# Shaping a minibinder against a bacterial nucleotidyltransferase domain

The target is a bacterial protein containing a nucleotidyltransferase domain. Its binding site spans a helix rich in aromatic side chains, a cluster of aspartates, and a lysine-bearing loop beside a phenylalanine.

Target sequence: MSDQLQTTPENQPDYSSYIAGWKRRQQREKAEIEKRRSQARQIAMQATEILKQHGATKVILFGSVLDHTFKLDSDLDLAVEMPSAAWWEWYLKLGEVLQFPIDLVNLGKIKQGFREIILEFGEVIYEDEKWFSGIANAH

The starting design is a three-helix minibinder of 63 residues: MTVAELRRLYEAASASADPDDIHALYQAYLAMRGEYDPDLDQYRPRVRREFREFLIRMRDGEI

Folding the sequences together gives this model.
């Protein structure tokens, strides 16, 4: 039984209204993602201060926060150089303290291929200055 | 691999914070799941999130 389909003017969808609604929804979602990305970067700086107090010597921002795959439910991905015991403590606590989902990766414990990706494409947001002070003093 | 066995590994890893014990815990978790290759799962943010959330539930006594 072919019922298409009385395509009377009153029953025909307004495709221009559909397209406009879709565009507004896409723009709103993009704006919300960028707002969340900004929040995630602020959280990363707060996390860095905590991690420094517990022995971190390098903090690298990586993963989707740096590119177009970031979503409203994405983790903030941070990689660190820090002592294993301190890392283990903050691996579970950091996201709870900062009220944001944080994945805290220990650079010294991951597979070489993953480490290489993080070091090549990640954004270093903290690195310990005393290495540079030591070099500067060593004539 | 059972939750009770994972709890023992969790307690050992938490006491030692030894990277080998933490890695053993991760491998045991993946074995309990039956779905993941530990050599590949480090690249998958969903797997890392699920592991972290499981450990939080275990820490809090929810499992």
């Amino acid at each position: 039984m072919s019922d298409q389909l009385q395509t009377t003017p009153e029953n025909q969808p307004d495709y221009s209204s559909y397209i406009a609604g879709w565009k507004r929804r896409q723009q709103r979602e993009k704006a919300e993602i960028e707002k969340r990305r900004s929040q995630a970067r602020q959280i990363a700086m707060q996390a860095t201060e905590i991690l420094k107090q517990h022995g971190a010597t390098k903090v690298i921002l990586f993963g989707s926060v740096l590119d177009h795959t970031f979503k409203l439910d994405s983790d903030l991905d941070l990689a660190v150089e820090m002592p294993s015991a301190a890392w283990w403590e903050w691996y579970l606590k950091l996201g709870e303290v900062l009220q944001f989902p944080i994945d805290l990766v220990n650079l010294g414990k991951i597979k070489q291929g993953f480490r290489e990706i993080i070091l090549e494409f990640g954004e270093v947001i903290y690195e310990d200055e005393k290495w540079f002070s030591g070099i500067a003093n060593a004539h | 691999m059972t939750v009770a066995e994972l709890r023992r590994l969790y307690e050992a890893a938490s006491a030692s914070a030894d990277p080998d014990d933490i890695h053993a815990l991760y491998q045991a978790y993946l074995a309990m799941r039956g779905e993941y290759d530990p050599d590949l799962d480090q690249y998958r943010p969903r797997v890392r999130r699920e592991f972290r959330e499981f450990l939080i539930r275990m820490r809090d006594g929810e499992i």

All structures and outcomes here are computed rather than measured, so real binding may differ.

Binder helices 1 and 2 sit against the target's aromatic helix around Trp88. The loop after helix 2 lies on target Phe114, and helix 3 runs from target Asp75, Asp77 and Asp103 toward Leu92 and Glu96. Below, residues numbered 62 or higher are the target's, and the rest are the binder's. Each variant is made from and compared with the working design, meaning the best one so far.

## Helix 3 and its charged partners

The first variant combines Ile56 to Phe with Arg59 to Glu. Ile56 rests on target Leu92, and Arg59 forms a salt bridge with Glu96. Predicted binding is greatly weakened relative to the working design. The model cannot place this binder reliably, so there are no new contacts to read. Repulsion between Glu59 and Glu96 is a plausible cause, though the bulkier Phe56 may contribute. Neither mutation is kept.

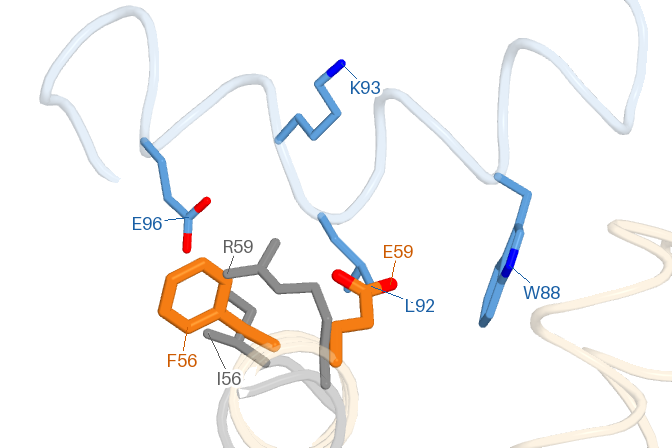
Ile56 to Phe and Arg59 to Glu, laid onto the earlier pose near target Leu92 and Glu96, with old side chains gray, new ones orange and target residues blue. The close-ups each come from a single predicted structure, whose polar contacts are dashed; the discussion ignores those that don't recur across predictions.

Arg48 to Tyr replaces a residue that salt-bridges target Asp77 and Asp103 and leans on Phe114. If this mutation is made, the binder is expected to bind far worse, and it is dropped. Again no dependable pose emerges. A neutral ring cannot pair with carboxylates as arginine does, which suggests that this charge anchors the binder.

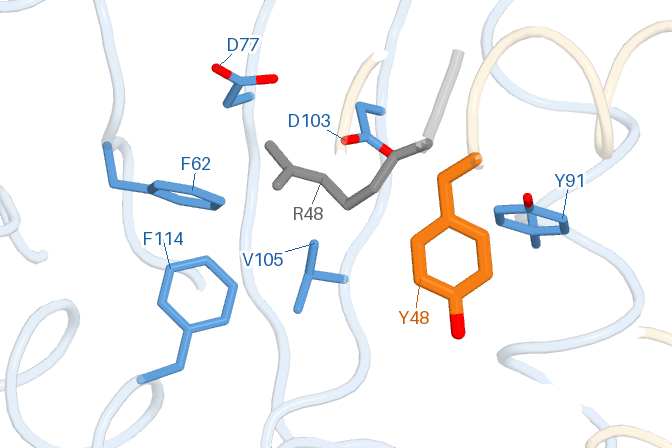
Arg48 to Tyr, with target Asp77, Asp103 and Phe114.

## Around the target's aromatic helix

Tyr10 to Leu and Ser14 to Phe both alter helix 1, where Tyr10 lies against target Trp88 and Ser14 hydrogen-bonds to it. The pair sharply weakens predicted affinity and is set aside. Leu10 has no lasting contact, Phe14 meets Trp88 and Leu92, and binder Phe51 leaves Tyr91. The new hydrophobic contact apparently cannot replace the original fit around the tryptophan.

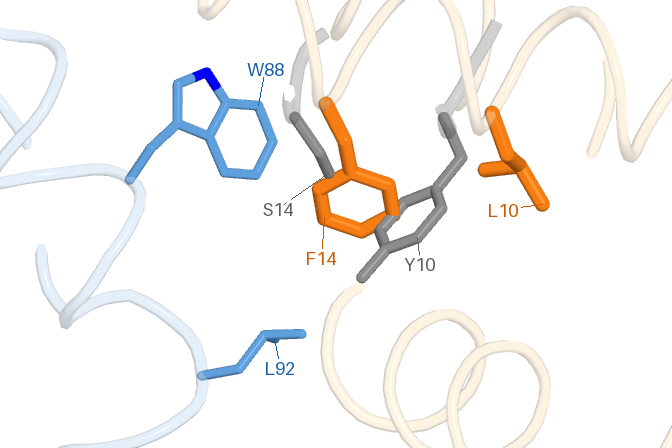
Tyr10 to Leu and Ser14 to Phe, with target Trp88 and Leu92.

Ile22 to Asn changes a helix 2 residue nestled against target Trp87 and Trp88. In the model it likely disfavors complex formation, so Ile22 stays. Asn22 still reaches both rings, but binder Ala17 loses its backbone hydrogen bond to Ser84 and its contact with Ala85. A polar amide probably gains too little against these rings to pay for shedding water.

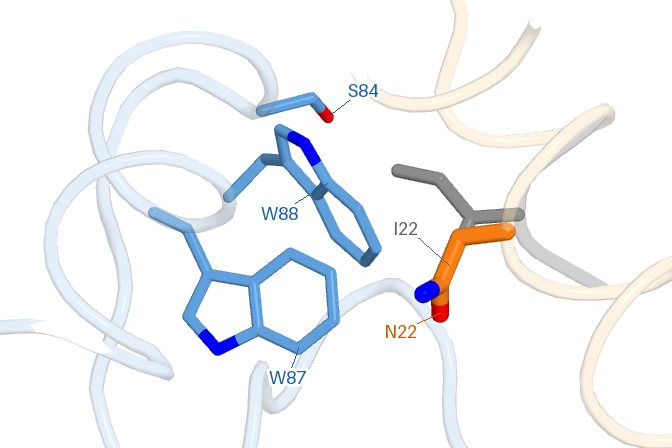
Ile22 to Asn, with target Ser84, Trp87 and Trp88.

Next, Leu55 to Ile accompanies Arg59 to Gln in helix 3. Leu55 touches target Trp88 and Leu92, while Arg59 pairs with Glu96. With these changes, the complex is predicted to form about as readily, and the working design stands. Ile55 keeps the same partners, Gln59 settles on Leu92, and binder Asp60 is no longer near the like-charged Glu96. The salt bridge seems dispensable here, or its loss is offset.

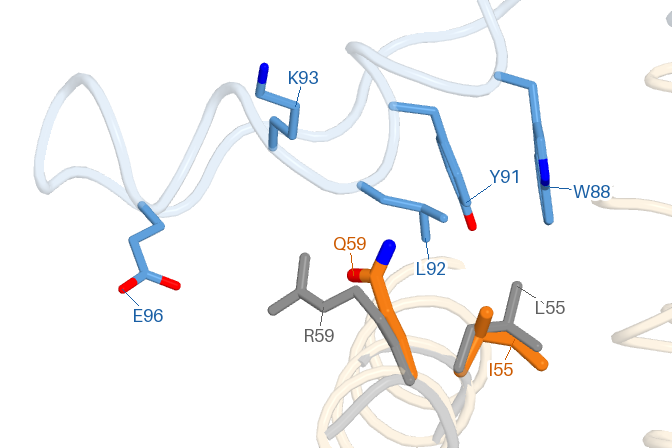
Leu55 to Ile and Arg59 to Gln, with target Trp88, Leu92 and Glu96.

Ile22 to Met and Arg59 to Met revisit the contacts with the target's tryptophans and Glu96, respectively. The prediction is much weaker binding than the working design, so both are discarded. Met22 keeps the tryptophans and extends to Tyr91, Met59 finds no stable partner, and Ala17 loses its hydrogen bond to Ser84. A longer residue at 22 may shift the binder, but that effect cannot be separated from the lost contact at 59.

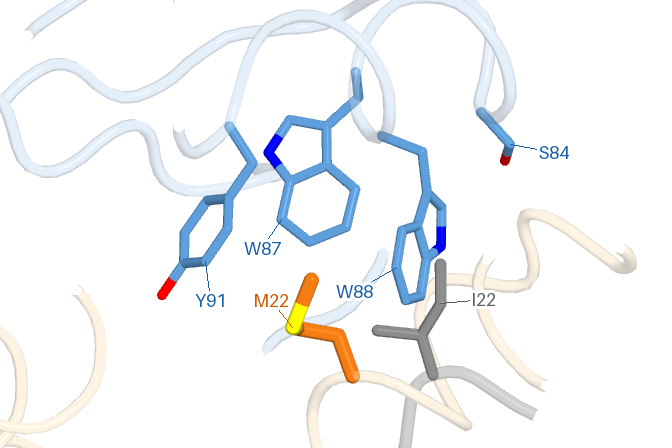
Ile22 to Met, with target Trp87, Trp88 and Tyr91.

Ser14 to Tyr alters only the helix 1 residue that hydrogen-bonds to target Trp88. With this mutation the binder is expected to bind worse, and serine remains. Tyr14 presses on Trp88 without that bond. Binder Ala17 and Gln42 lose hydrogen bonds to Ser84 and Lys111, while Tyr43 gains Phe62 and Asp77. The large ring may change how the whole binder sits.

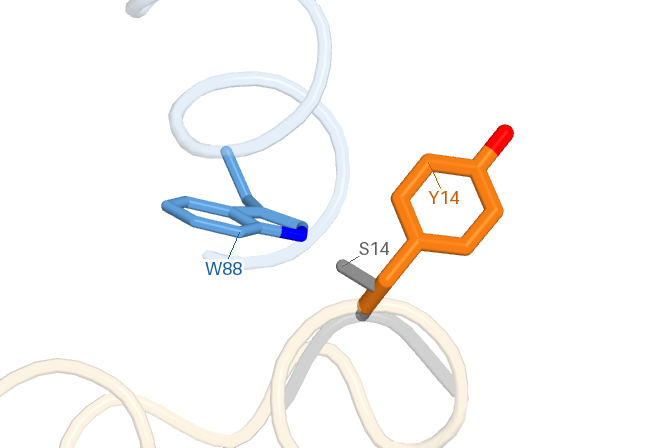
Ser14 to Tyr, with target Trp88.

## The binder's loops, helix 2 and the aspartate cluster

Tyr43 to Leu comes with Arg49 to Leu. Loop residue Tyr43 covers target Gly113, Phe114 and Ile117 and hydrogen-bonds to the Phe114 backbone. Arg49, in helix 3, salt-bridges Asp75 and bonds to the Asp73 backbone. Together the mutations weaken predicted affinity and are not retained. Leu43 keeps only Phe114, and Leu49 just grazes Asp75. Leucine's inability to make polar side-chain contacts probably matters at one or both sites.

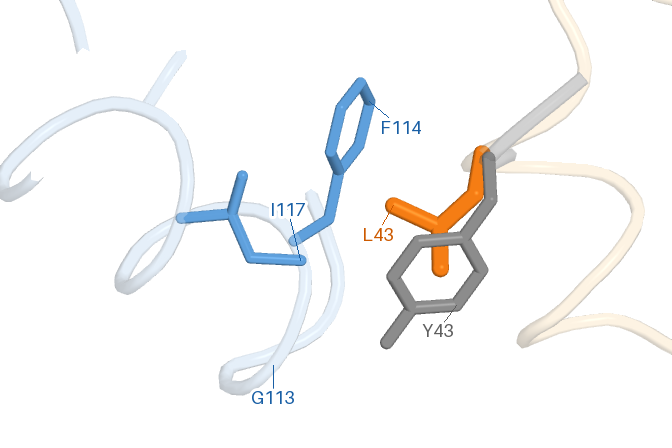
Tyr43 to Leu, with target Gly113, Phe114 and Ile117.

In helix 2, Pro19 to Lys is paired with Leu25 to Ile. Pro19 sits against target Ser84 and Lys109, whereas Leu25 only brushes Trp88. The model suggests the pair strongly disfavors complex formation, and it is dropped. Lys19 lies along Ser84, Ala85 and Trp88, Ile25 has no persistent contact, and Ala17 and Leu55 lose contacts with the aromatic helix. A positive charge introduced near Lys109 could be responsible, as could a beta-branched residue within the helix.

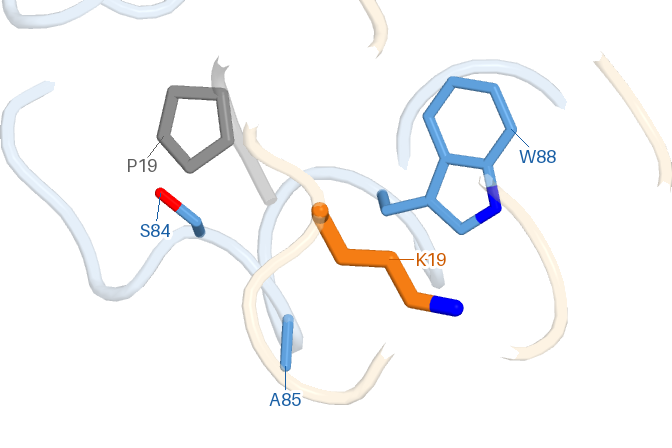
Pro19 to Lys, with the old binder laid onto the new pose beside target Ser84, Ala85 and Trp88.

Ile22 to Phe, at the target's tryptophans, is combined with Arg48 to Tyr, at Asp77 and Asp103. After these changes the modelled complex forms far less readily, so neither is kept. Phe22 adds Tyr91 to the tryptophan contacts, and Tyr48 touches Tyr91 and Asp103 without a salt bridge. Since Tyr48 is very damaging alone, it may be sufficient explanation.

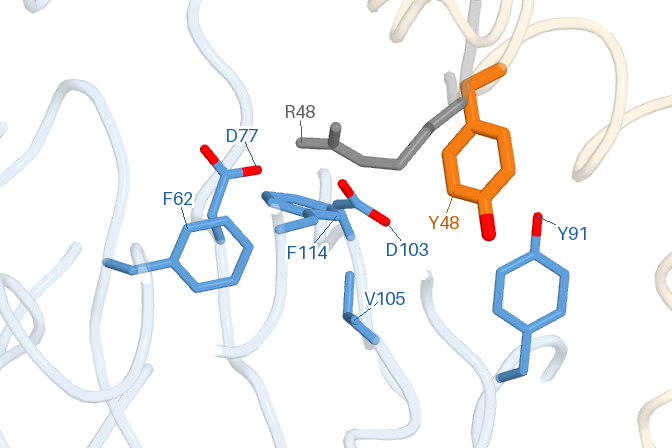
Arg48 to Tyr, with target Asp77, Tyr91 and Asp103.

Pro19 to Trp puts a large ring where proline meets target Ser84 and Lys109. Predicted binding is essentially unchanged relative to the working design, which keeps its proline. Trp19 contacts Trp87, Tyr91 and Lys109, but Ile22 loses Trp87 and Tyr10 loses Trp88. The position appears to accept bulk, with gains and losses roughly cancelling.

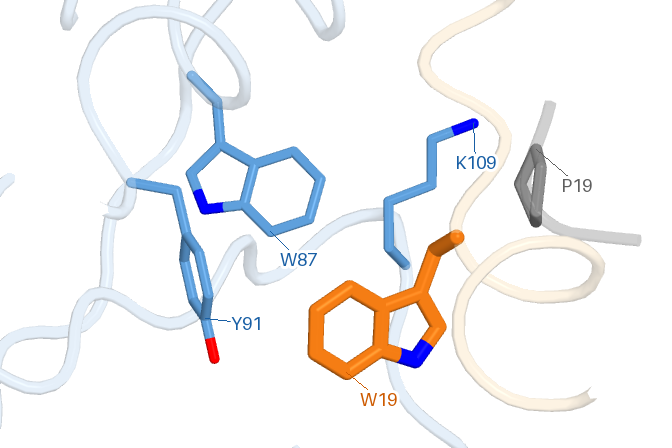
Pro19 to Trp, with the old binder laid onto the new pose beside target Trp87, Tyr91 and Lys109.

His23 to Arg changes a helix 2 residue with no regular target partner, while Arg48 to His changes the link to Asp77 and Asp103. If both are made, the binder is predicted to bind worse, so they are left out. Arg23 approaches the like-charged Lys111, which loses its contacts with Gln42, and His48 only hydrogen-bonds to Asp103. Both repulsion and the shorter, mostly neutral histidine are plausible costs.

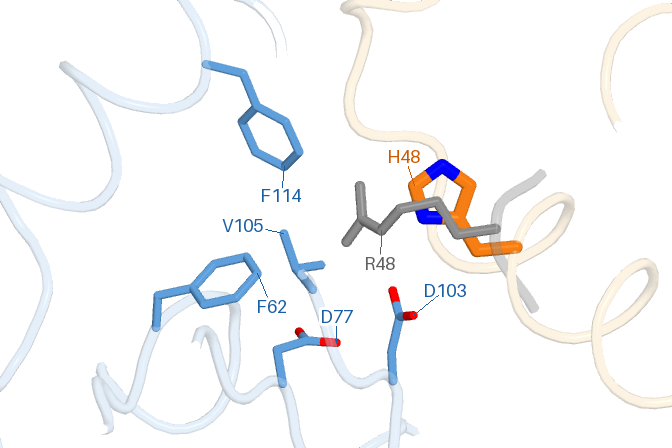
Arg48 to His, with target Asp77, Asp103 and Phe114.

Another variant joins Ala17 to Tyr with Arg48 to Tyr. Loop residue Ala17 touches target Ala85 and bonds through its backbone to Ser84, and Arg48 holds the aspartates. The combination greatly lowers predicted affinity and is discarded. The binder's placement is too uncertain to interpret. That also happens with Tyr48 alone, so little can be learned about Tyr17.

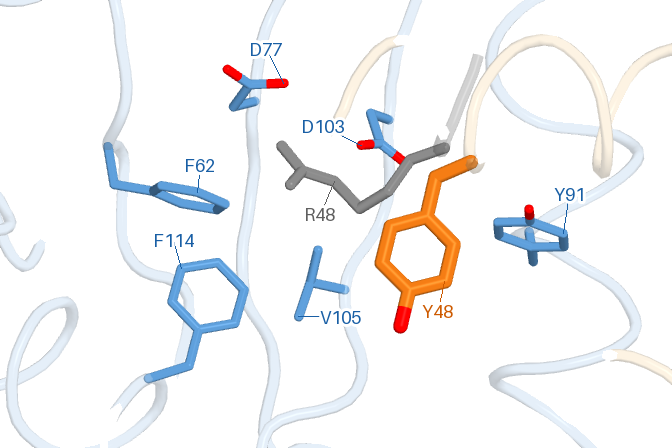
Arg48 to Tyr, with target Phe62, Asp77 and Asp103.

Gln42 to Glu adds a negative charge to a loop residue that contacts target Ile110, Lys111 and Phe114 and bonds to the Lys111 backbone. By the prediction, it likely leaves complex formation about the same, and it is not adopted. Glu42 preserves those contacts without forming a salt bridge to the lysine, which may be why the charge adds nothing.

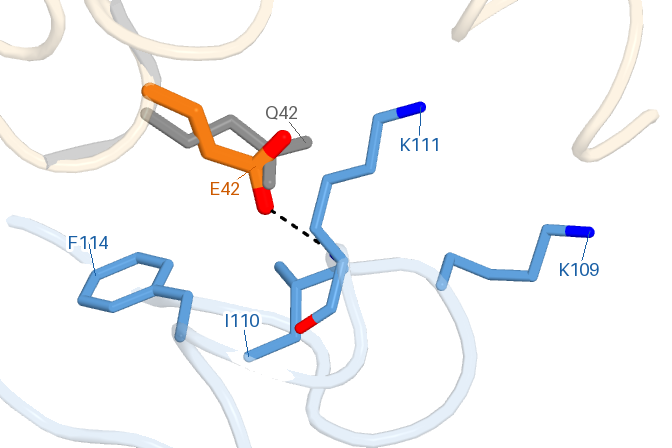
Gln42 to Glu, with target Ile110, Lys111 and Phe114.

Tyr43 to Arg and Arg48 to Glu alter the residues facing target Phe114 and the aspartate cluster. With this pair, the complex is predicted to form less readily, and the working design is retained. Arg43 takes over the salt bridges to Asp77 and Asp103 and still touches Phe114, while Glu48 sits near the like-charged Asp103. The relocated arginine may partly compensate, which would explain a smaller penalty than with Tyr48.

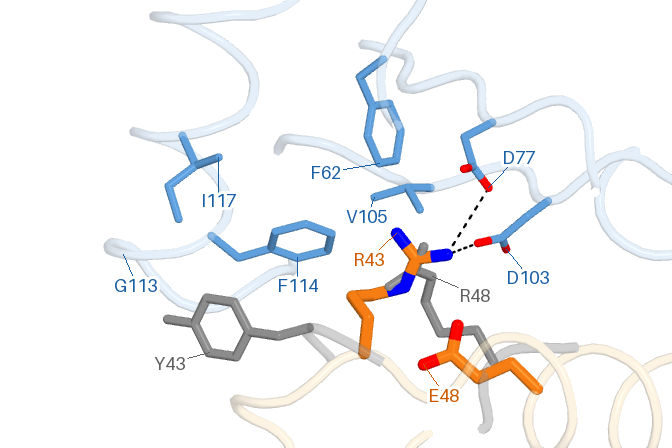
Tyr43 to Arg and Arg48 to Glu, with target Asp77, Asp103 and Phe114.

## The interface rim and the aromatic contacts

His23 to Phe, in helix 2, and Arg44 to Asp, in the following loop, replace residues that make no consistent target contact. Predicted binding improves relative to the working design, and both mutations are carried forward. Neither new residue engages the target steadily. Elsewhere, Pro19 gains Trp87, Tyr10 leaves Trp88, and Ala17 trades its hydrogen bond and Ala85 contact for packing against Ser84 and Trp88. Direct contacts do not explain the gain, though an indirect change in seating is possible.

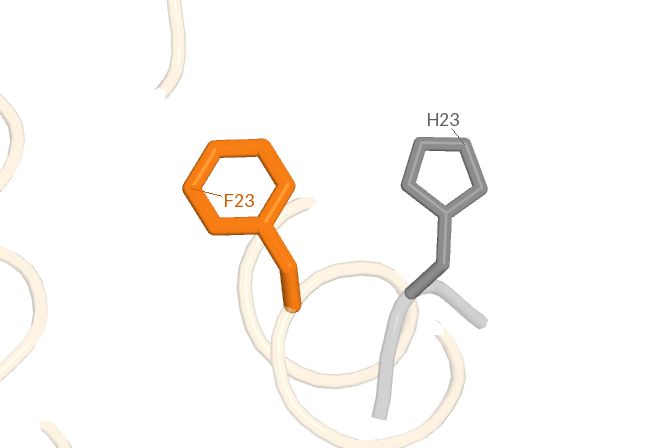
His23 to Phe, with the old binder laid onto the new pose and no target residue close enough to draw.

On that background, Phe51 to Lys replaces a helix 3 ring resting on target Tyr91. If it is made, the binder is expected to bind better, so Lys51 joins the working design. The lysine hardly reaches Tyr91. Arg48 exchanges a hydrogen bond to Tyr91 for the Asp77 salt bridge, which the preceding working design lacks, while Arg52 and Leu55 leave Leu92. Removing the ring may let Arg48 sit better, and extra positive charge may suit the nearby aspartates.

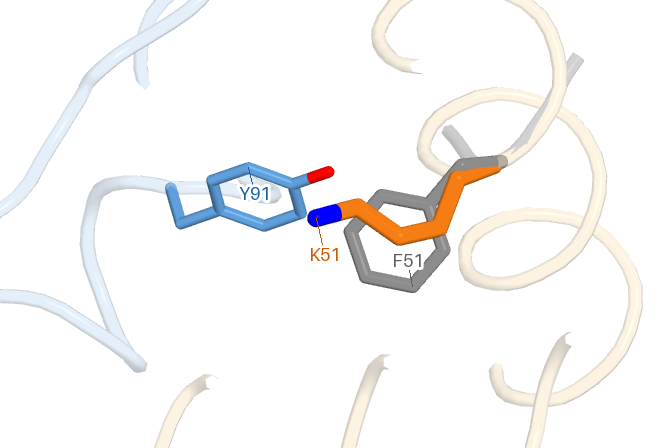
Phe51 to Lys, with target Tyr91.

Ser14 to Thr is tried with Tyr43 to Asp. In the current pose, Ser14 lies against target Trp88, and Tyr43 contacts Ile110, Lys111 and Phe114 while bonding to the Lys111 backbone. These mutations severely weaken predicted affinity and are dropped. Thr14 still touches Trp88, but Asp43 retains only Phe114. Losing the ring and placing an acid near the aspartate cluster seems the likelier cause, although neither mutation is tested alone.

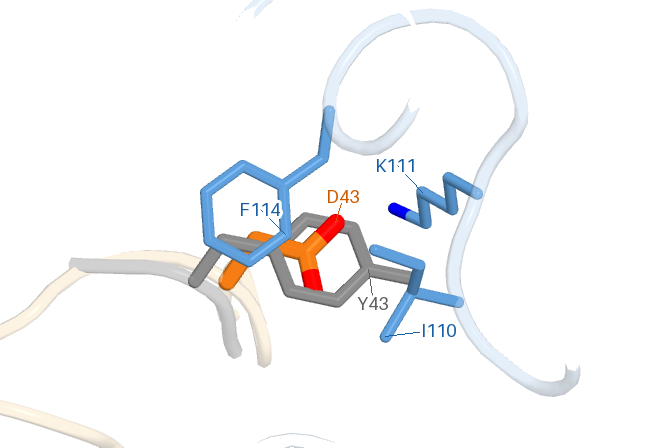
Tyr43 to Asp, with target Ile110, Lys111 and Phe114.

Ile22 to Leu is combined with Ile56 to Arg. Ile22 sits on target Trp87 and Trp88, while Ile56 now only skims Leu92 and Glu96. In the model the pair likely favors complex formation, and both are kept. Leu22 holds the same tryptophans, Arg56 and Arg52 lie against Leu92, and Asp60 is no longer close to Glu96. Leucine may fit the helix better, and arginine may suit the acidic surroundings even without a salt bridge, but the credit cannot be divided.

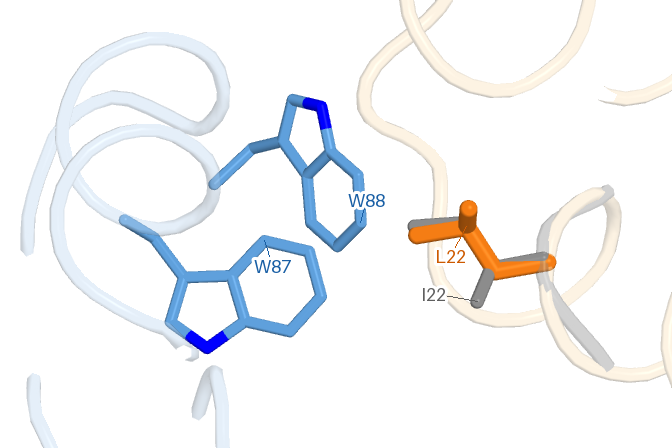
Ile22 to Leu, with target Trp87 and Trp88.

## The whole interface

The best design overall carries Ile22 to Leu, His23 to Phe, Arg44 to Asp, Phe51 to Lys and Ile56 to Arg. It is predicted to bind far better than the start, with a confidently modelled interface.

Final sequence: MTVAELRRLYEAASASADPDDLFALYQAYLAMRGEYDPDLDQYDPRVRREKREFLRRMRDGEI

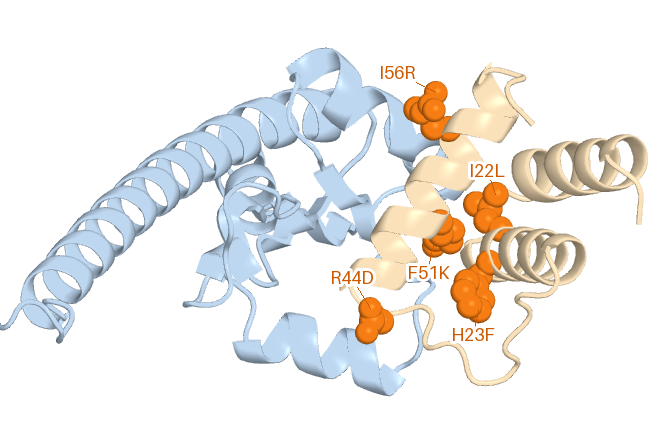
The final complex, with the target pale blue, the binder pale orange and side chains that differ from the start as orange spheres.

The predictions favor a binder that presents positive charge to the target's aspartates. Arg48, facing Asp77 and Asp103, has the strongest support, since every variant replacing it fares worse. Arg49 pairs with Asp75, and Arg52 with Asp75 and Asp103, although neither is tested individually. Nearby, lysine is preferred over phenylalanine at 51, despite making less direct contact.

Against target Trp87, Trp88, Tyr91 and Leu92, the model favors medium-sized hydrophobic residues at binder positions 22 and 55, with a small serine at 14. Tyr10, Ala17 and Pro19 complete that surface, and position 19 also tolerates tryptophan. Tyrosine at 43 covers the target's Ile110, Lys111 and Phe114, while arginines at 56 and 59 suit the edge near Leu92 and Glu96. Phe23 and Asp44 are favored as a pair, for reasons that remain unclear.

The predictions argue against removing the arginine at 48, placing a polar residue like asparagine at 22, or putting a large ring at 14. More tentatively, because the evidence comes from paired mutations, they also disfavor short side chains at 43, acids facing target Asp103 or Glu96, and positive charges beside target Lys109 or Lys111.